The target is a transposase from Caldisphaera, or possibly one domain of it.

Target sequence: MEKVSEILNSNLEWSDVERFLYYRPYHYHVLIKKTNIGHPKESGYKRSYGEYNGEKYDWRKTLIDGSCAHVREYDTYYIVHRDRVNPDDNLIKHIALDSLKSLPKILPFIIPILLLRYNYKLVKKKRLRRSIK

The starting binder was an antibody Fv, with each chain numbered sequentially.

Starting sequences: VH: DVQLQESGPSLVKPSQTLSLTCSVTGDSVTNLYLSWIRKFPGNRLEYMGFVLHDGTTYYNPSLKSRISITRDTSKNQYYLDLNSVTTEDTATYYCANRSRGYWGQGTLVTVSA VL: DIVLTQSPATLSVTPGNSVSLSCRASQSVEYFLHWYQQKSHESPRLLIKYASQLESGIPSRFSGSGSGTDFTLSINSVETEDFGMYFCQQSDDNLRTFGGGTKLEIK

A model of the two together, with the target as the first chain:
Amino acid sequence: MEKVSEILNSNLEWSDVERFLYYRPYHYHVLIKKTNIGHPKESGYKRSYGEYNGEKYDWRKTLIDGSCAHVREYDTYYIVHRDRVNPDDNLIKHIALDSLKSLPKILPFIIPILLLRYNYKLVKKKRLRRSIK
Amino acid sequence: DVQLQESGPSLVKPSQTLSLTCSVTGDSVTNLYLSWIRKFPGNRLEYMGFVLHDGTTYYNPSLKSRISITRDTSKNQYYLDLNSVTTEDTATYYCANRSRGYWGQGTLVTVSA
Amino acid sequence: DIVLTQSPATLSVTPGNSVSLSCRASQSVEYFLHWYQQKSHESPRLLIKYASQLESGIPSRFSGSGSGTDFTLSINSVETEDFGMYFCQQSDDNLRTFGGGTKLEIK
Repeated sequence: MEKVSEILNSNLEWSDVERFLYYRPYHYHVLIKKTNIGHPKESGYKRSYGEYNGEKYDWRKTLIDGSCAHVREYDTYYIVHRDRVNPDDNLIKHIALDSLKSLPKILPFIIPILLLRYNYKLVKKKRLRRSIK
Repeated sequence: DVQLQESGPSLVKPSQTLSLTCSVTGDSVTNLYLSWIRKFPGNRLEYMGFVLHDGTTYYNPSLKSRISITRDTSKNQYYLDLNSVTTEDTATYYCANRSRGYWGQGTLVTVSA
Repeated sequence: DIVLTQSPATLSVTPGNSVSLSCRASQSVEYFLHWYQQKSHESPRLLIKYASQLESGIPSRFSGSGSGTDFTLSINSVETEDFGMYFCQQSDDNLRTFGGGTKLEIK
């Protein structure tokens, strides 16, 4: 379980958060109440698909050093971390550098879909062979 | 405790460049985003553009060939340049940062022959 | 451009009464709608951000509601210091736009 640290400062700029995350390991997670910071869209973040939350928006921004600040938006707070690569820029490189450490967490969601598609193709071939014979 | 203060000429002749400075205290221009907004006679507000903390700019398309928003990190200042002004550019000009709720006091610039 | 239409243009109220100011957008701005107050000879002051979030230091008699295209600023029990101009502003688009304003004046 990843731990989430809360930033309690008021009147934050997204540059403050980005600088804080720069001095932390990649994927270090912070929580920030919406009352303490403006919306990431207004600081150059773009709407993106979330890894986990279907109805909540995710926001991503490629930083000057090529890393990515990833903001997950909830009702009253944001959870933010830094990835090595923005998946909106290079999905394959993001998976290789950022998602391999998270593979056990995401595999339960994607493996069943891939297995269903593969098993459908395999079952279809086996049924065709049996009916011919 | 961020403070913003506009400065520059109050009178500019048509066809010249309007140049304004927004001086910042209490934080660095590398940490803030900054907007330029003007208020015409008759209370109409127009958003001119912004510069983000990383230097990314956006300009109002109606101004895009005439406007430049820049900053100097060593002086901790933002600049607005508006080229080829006409009397229609007469307005009160503000620099503002909404994230921290600050507007400068505004400076009236009159464009007149 | 996203057009913000504020109504009424002028609102006369006796102190102590409550009022509501309307802002309508020509297309959805989701919750990226903000309210400013501007008194004579002063800079605009942010009251409400993101449709409903009260800015720090703003009295709780101010509140905002709405999303999408229809937004309301409410002032419960208007005080004499509240008279002046009120503007809505959207930030959904990089080209941010303002409404034409509502003048709140003493009846």

The site joined two polar patches, one around Asn11 to Arg19 and the other from Lys34 to Arg47, with nearby strands contributing Tyr57, Lys61 and Glu73. Below, antibody residues are labelled heavy or light, and unlabelled residues belong to the target. All structures and effects on binding were computed by a structure prediction model, and none was measured.

The first trial combined heavy L52P, heavy D54Y and light F32I. Heavy Leu52 had packed on Ser43, heavy Asp54 had grazed Ile64, and light Phe32 had lain against His39, Lys41 and Trp59. Predicted affinity was lower. The pose shifted: heavy Pro52 made no steady contact, heavy Tyr54 reached Ser15, Glu18 and Arg19, and light Ile32 packed on His39 and Glu42. Heavy Asn31 lost its hydrogen bonds, so the new packing may have come at the expense of existing contacts.

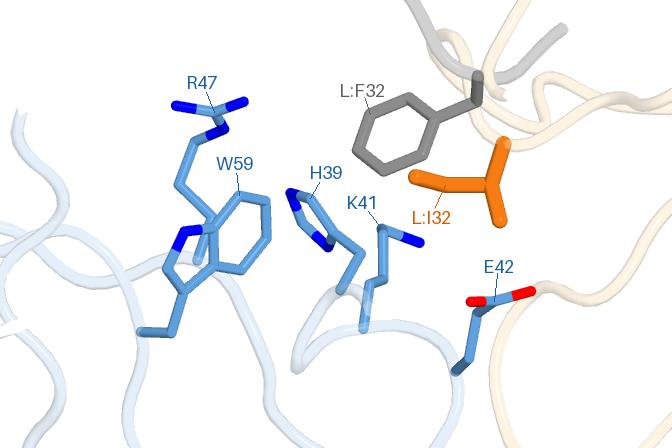
Light F32I near target His39, Lys41, Glu42 and Trp59, with the old side chain gray, the new one orange and target residues blue. Only one of the repeated predictions is pictured each time, with dashes for its possible hydrogen bonds; the text goes by what most predictions agree on, which may be fewer bonds.

The second trial made heavy D54G, heavy R98L and light F32Y. Besides the contacts just described for heavy Asp54 and light Phe32, this involved the salt bridge from heavy Arg98 to Glu42. The variant was far inferior by the score. The model could not place it with confidence, leaving no contacts from which to apportion blame.

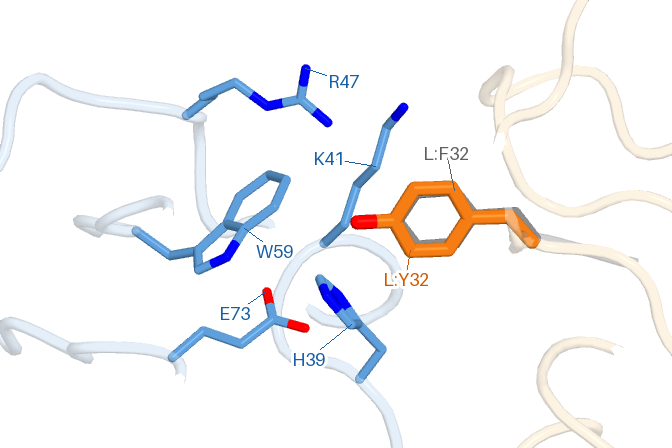
Light F32Y, laid onto the earlier design's pose, near target His39, Lys41 and Trp59.

Next came heavy Y33V with light D92F. Heavy Tyr33 had only brushed Glu13 and Glu42, while light Asp92 held Lys41 through a salt bridge and a backbone hydrogen bond. Predicted affinity hardly moved. Heavy Val33 remained marginal, and light Phe92 kept just the backbone bond, suggesting that the charge pair was dispensable.

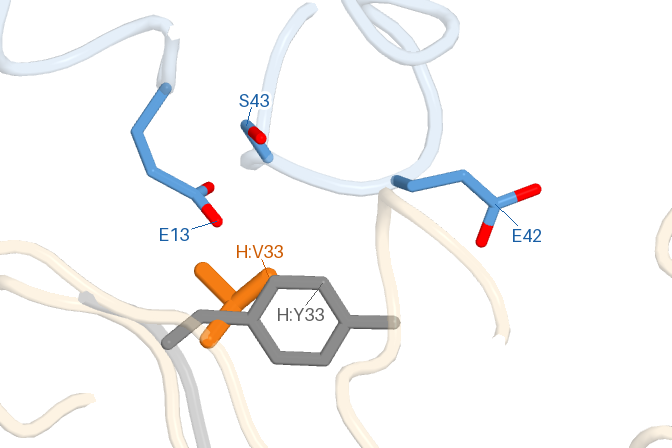
Heavy Y33V near target Glu13, Glu42 and Ser43.

Trial four brought together heavy L52Y, light F32Q and light Q53W, at positions that had respectively packed on Ser43, rested on the His39 patch and skimmed Lys34. The combination was predicted to impair binding severely, and it yielded no reliable pose. Every variant replacing light Phe32 had now fared worse, which hinted that its plain aromatic ring mattered, although it was never mutated alone.

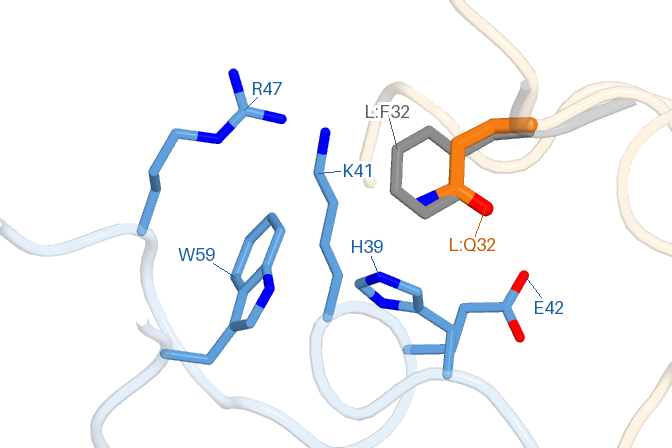
Light F32Q, laid onto the earlier design's pose, near target His39, Lys41 and Trp59.

Light Y31E replaced a tyrosine that packed on His39 and hydrogen-bonded to His39 and Glu73. By the score, it was level with the baseline. The glutamate gave up those contacts and put a like charge near Glu73, a tolerance the contacts did not explain.

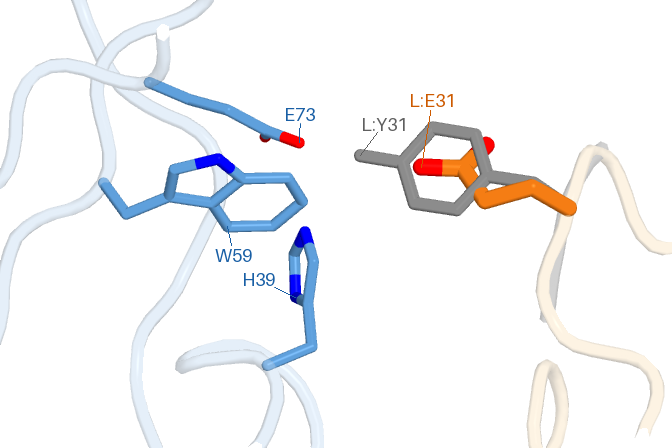
Light Y31E near target His39, Trp59 and Glu73.

The sixth trial paired heavy Y33N with heavy R100Y. Heavy Tyr33 had been peripheral, whereas heavy Arg100 packed on Asn11 and Glu13, bonded to the Asn11 backbone and formed a salt bridge with Glu13. The pair was predicted to improve binding and became the baseline. Heavy Asn33 hydrogen-bonded to Ser43. Heavy Tyr100 packed on Asn11, Leu12 and Ile37 and bonded to the backbone of Leu12, Asn36 and Gly38. A ring tipped with a hydroxyl plausibly suited the space between these loops, though either mutation could have supplied the gain.

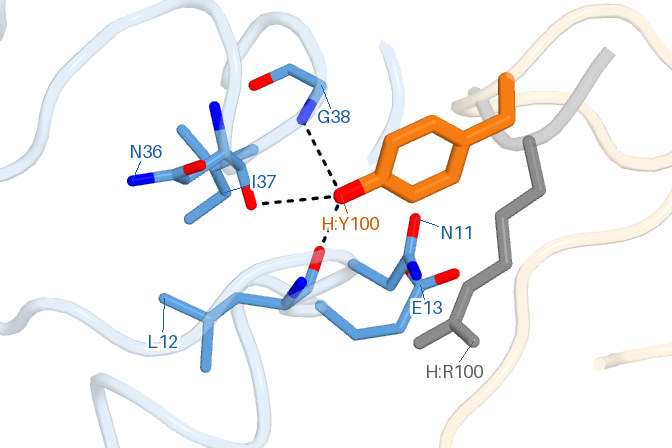
Heavy R100Y, with the old binder laid onto the new pose, near target Asn11, Leu12, Glu13, Asn36, Ile37 and Gly38.

Heavy N31R followed. In the baseline, the asparagine packed on Glu13 and hydrogen-bonded to Ser15, Asp16 and Arg19. Predicted affinity was higher, and the mutation was carried forward. The arginine retained the backbone bond to Ser15, reached the Asn11 backbone and formed a salt bridge with Asp16, while heavy Asp54 now paired with Lys61. A long, positive side chain probably complemented the acidic surface of Glu13 and Asp16.

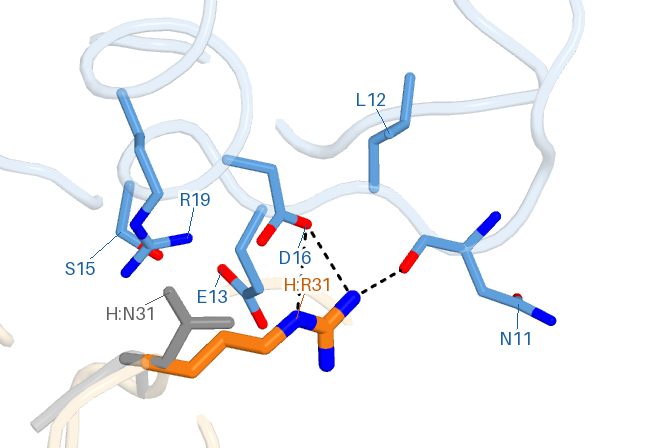
Heavy N31R near target Asn11, Glu13, Ser15, Asp16 and Arg19.

Trial eight comprised heavy L32I, light Y31H and light L54S. Heavy Leu32 had packed on Glu13, light Tyr31 had engaged His39, Tyr57 and Glu73, and light Leu54 had no steady partner. Predicted binding was essentially unchanged, so the baseline stood. Heavy Ile32 preserved the packing, light Ser54 stayed clear of the target, and light His31 only grazed His39. Once again, light Tyr31 appeared less important than its contacts implied.

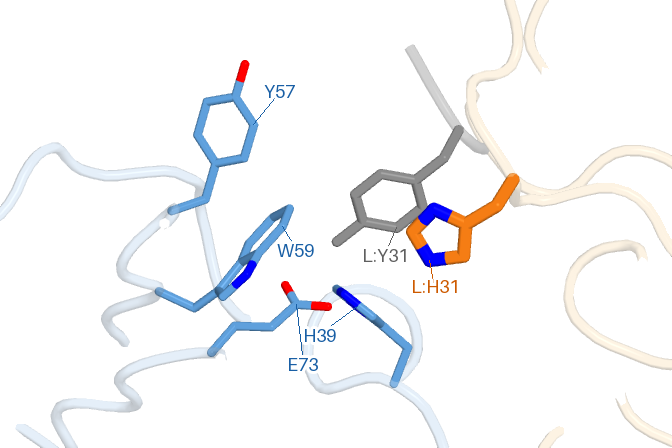
Light Y31H near target His39, Tyr57 and Glu73.

The ninth trial combined heavy T30E, L32I and R98L. Heavy Thr30 had brushed Ser15, heavy Leu32 lay on Glu13, and heavy Arg98 held Glu42 through packing, a salt bridge and a bond to its backbone. This variant was superior by the score, and all three mutations entered the baseline. Heavy Glu30 and heavy Ile32 behaved like their predecessors, but heavy Leu98 had no steady target contact. Light Tyr50 and light Ser91 now packed on Glu42, so removing the arginine may have let the light chain settle there. That mutation was not isolated, however, and had also featured in the much poorer second trial.

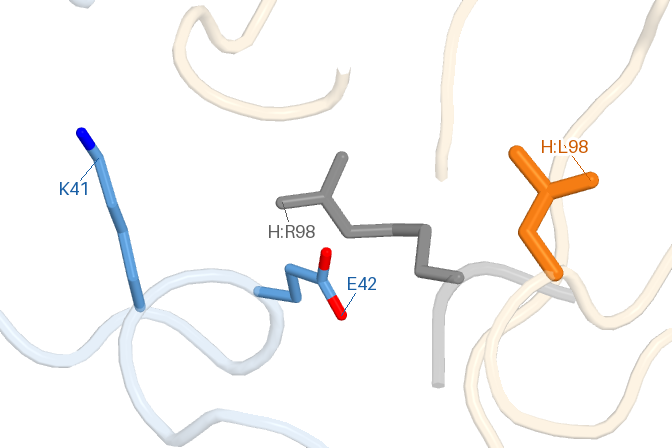
Heavy R98L near target Lys41 and Glu42.

Heavy E30S then altered a residue with only a glancing contact to Ser15. It made little difference to predicted affinity and was not kept. The serine was equally peripheral, suggesting that the glutamate had contributed little to the preceding gain.

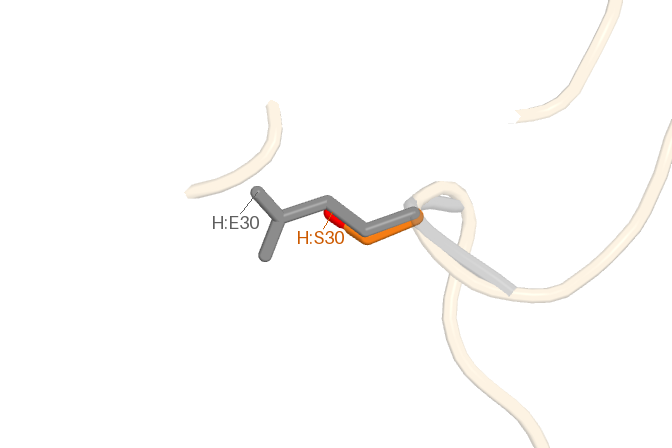
Heavy E30S, with no target residue close enough to be drawn.

Light Y50Q replaced a tyrosine that lay across Gly38, His39 and Glu42, bonding to the His39 backbone and to Glu42. The mutation was predicted to impair binding. Glutamine retained only the packing on His39, and light Ser91 lost its packing on Glu42. A new salt bridge from light Arg96 to Glu42 apparently could not substitute for the broad ring and its hydroxyl.

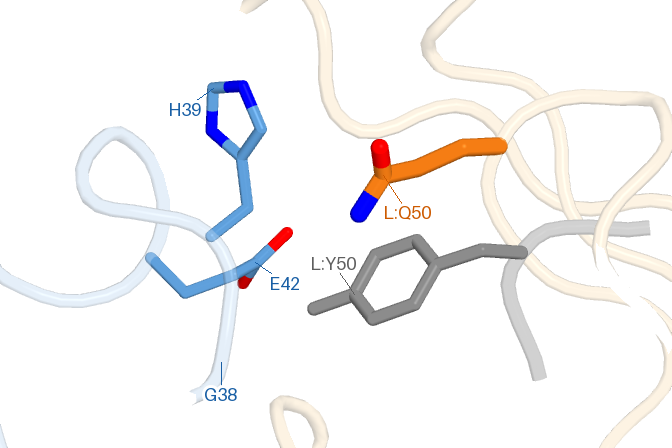
Light Y50Q near target Gly38, His39 and Glu42.

Heavy R31N restored the original residue where arginine had engaged Asn11, Glu13, Ser15 and Asp16. Predicted affinity fell. The asparagine bonded to Ser15 and Arg19 but lacked the salt bridge to Asp16, supporting the idea that reach and positive charge mattered here.

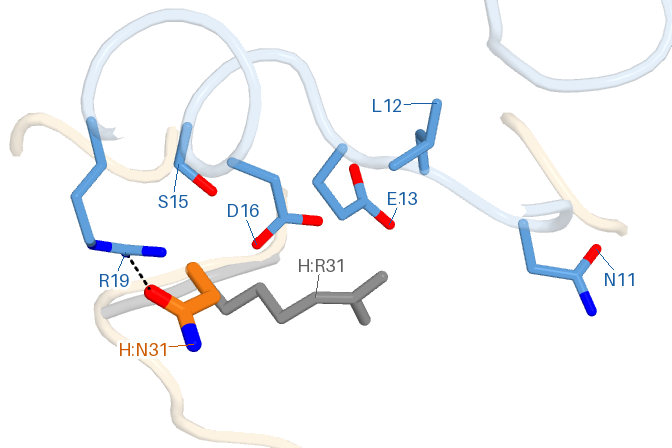
Heavy R31N near target Asn11, Glu13, Ser15, Asp16 and Arg19.

Light Q53E changed a glutamine that merely skimmed Lys34 and Thr35. Predicted affinity was much lower. The glutamate found no steady partner, even in Lys34. Light Tyr50 and light Ser91 lost their packing on Glu42, which paired with light Arg96 instead. The added charge may have disturbed this region, but the contacts did not account for so large an effect.

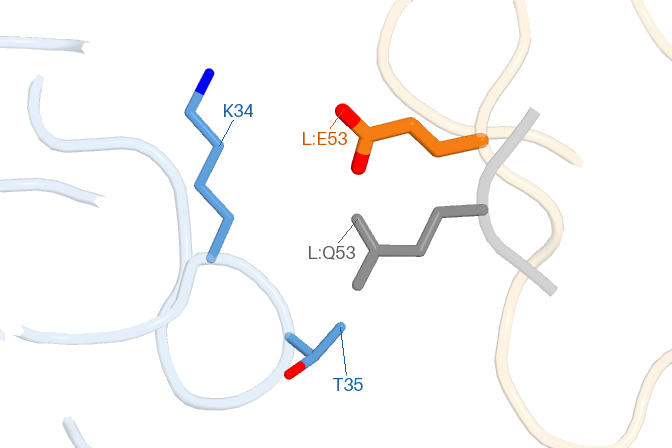
Light Q53E near target Lys34 and Thr35.

Trial fourteen paired heavy L52W with heavy Y100T. The leucine had packed on Ser43, while the tyrosine packed on Asn11 and Glu13 and bonded to the backbone of Leu12 and Asn36. The result was inferior by the score. Heavy Trp52 spread over Glu42, Ser43 and Gly44, but heavy Thr100 only brushed Glu13. Losing the tyrosine's reach was the likelier cause, although the tryptophan could also have been unfavorable.

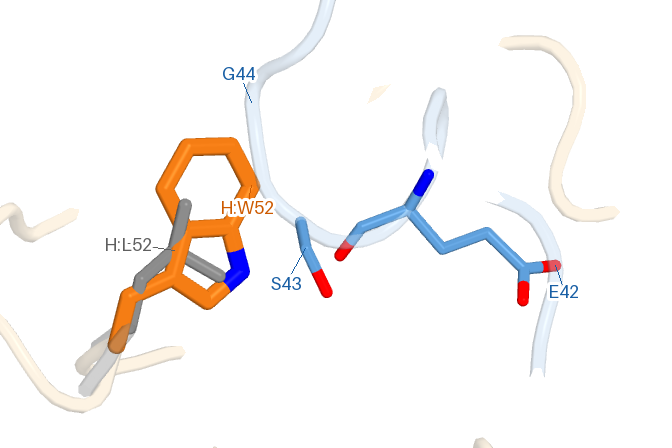
Heavy L52W near target Glu42, Ser43 and Gly44.

Heavy R31A came with heavy H53I. The arginine had held the Asp16 patch, and the histidine had packed on Ser15 and hydrogen-bonded to Glu18 and Lys61. Together they were predicted to impair binding greatly. Heavy Ala31 scarcely reached Glu13, heavy Ile53 packed on it, and heavy Glu30 paired with Arg19 but sat near the like-charged Asp16. Nonpolar replacements presumably left this charged surface short of bonding partners.

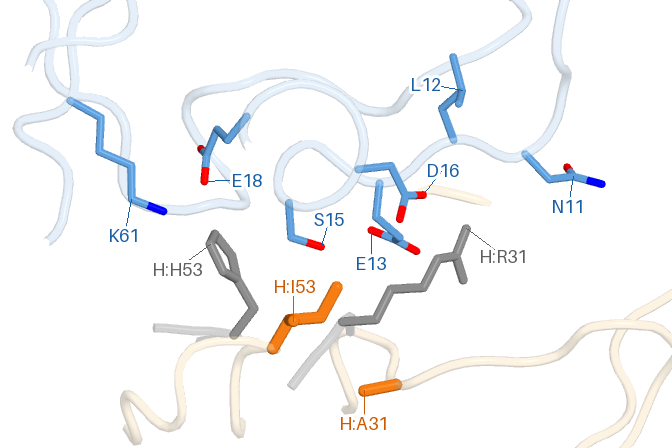
Heavy R31A and H53I near target Asn11, Glu13, Ser15, Asp16, Glu18 and Lys61.

The best design was therefore that of trial nine, carrying heavy T30E, N31R, L32I, Y33N, R98L and R100Y with an unchanged light chain. It was far superior to the start by the score, and its interface was predicted with confidence.

Final sequences: VH: DVQLQESGPSLVKPSQTLSLTCSVTGDSVERINLSWIRKFPGNRLEYMGFVLHDGTTYYNPSLKSRISITRDTSKNQYYLDLNSVTTEDTATYYCANLSYGYWGQGTLVTVSA VL: DIVLTQSPATLSVTPGNSVSLSCRASQSVEYFLHWYQQKSHESPRLLIKYASQLESGIPSRFSGSGSGTDFTLSINSVETEDFGMYFCQQSDDNLRTFGGGTKLEIK

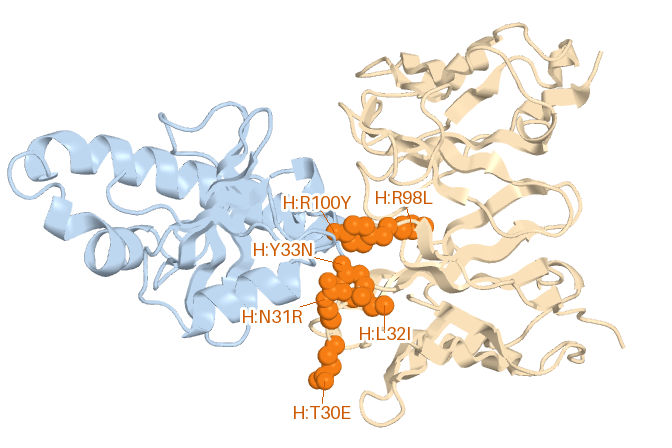
The whole final complex, with the target pale blue, the binder pale orange and the side chains that differ from the start as orange spheres.

For this target, the predictions most clearly favored a long, positive side chain at heavy 31 facing Asp16, a tyrosine at light 50 across Gly38, His39 and Glu42, and neutral glutamine over glutamate at light 53. Combined mutations gave more tentative support to heavy Tyr100 between the Leu12 and Asn36 backbones, small polar heavy Asn33 beside Ser43, hydrogen-bonding heavy His53 by Glu18 and Lys61, and aromatic light Phe32 on His39 and Lys41. Heavy 30, light 31 and light 92 appeared tolerant. The predictions argued against shortening heavy 31 or heavy 100, disturbing the light chain's packing on Glu42, or valuing salt bridges for their own sake, since those from the original heavy Arg98 and heavy Arg100 were both lost as predicted affinity rose.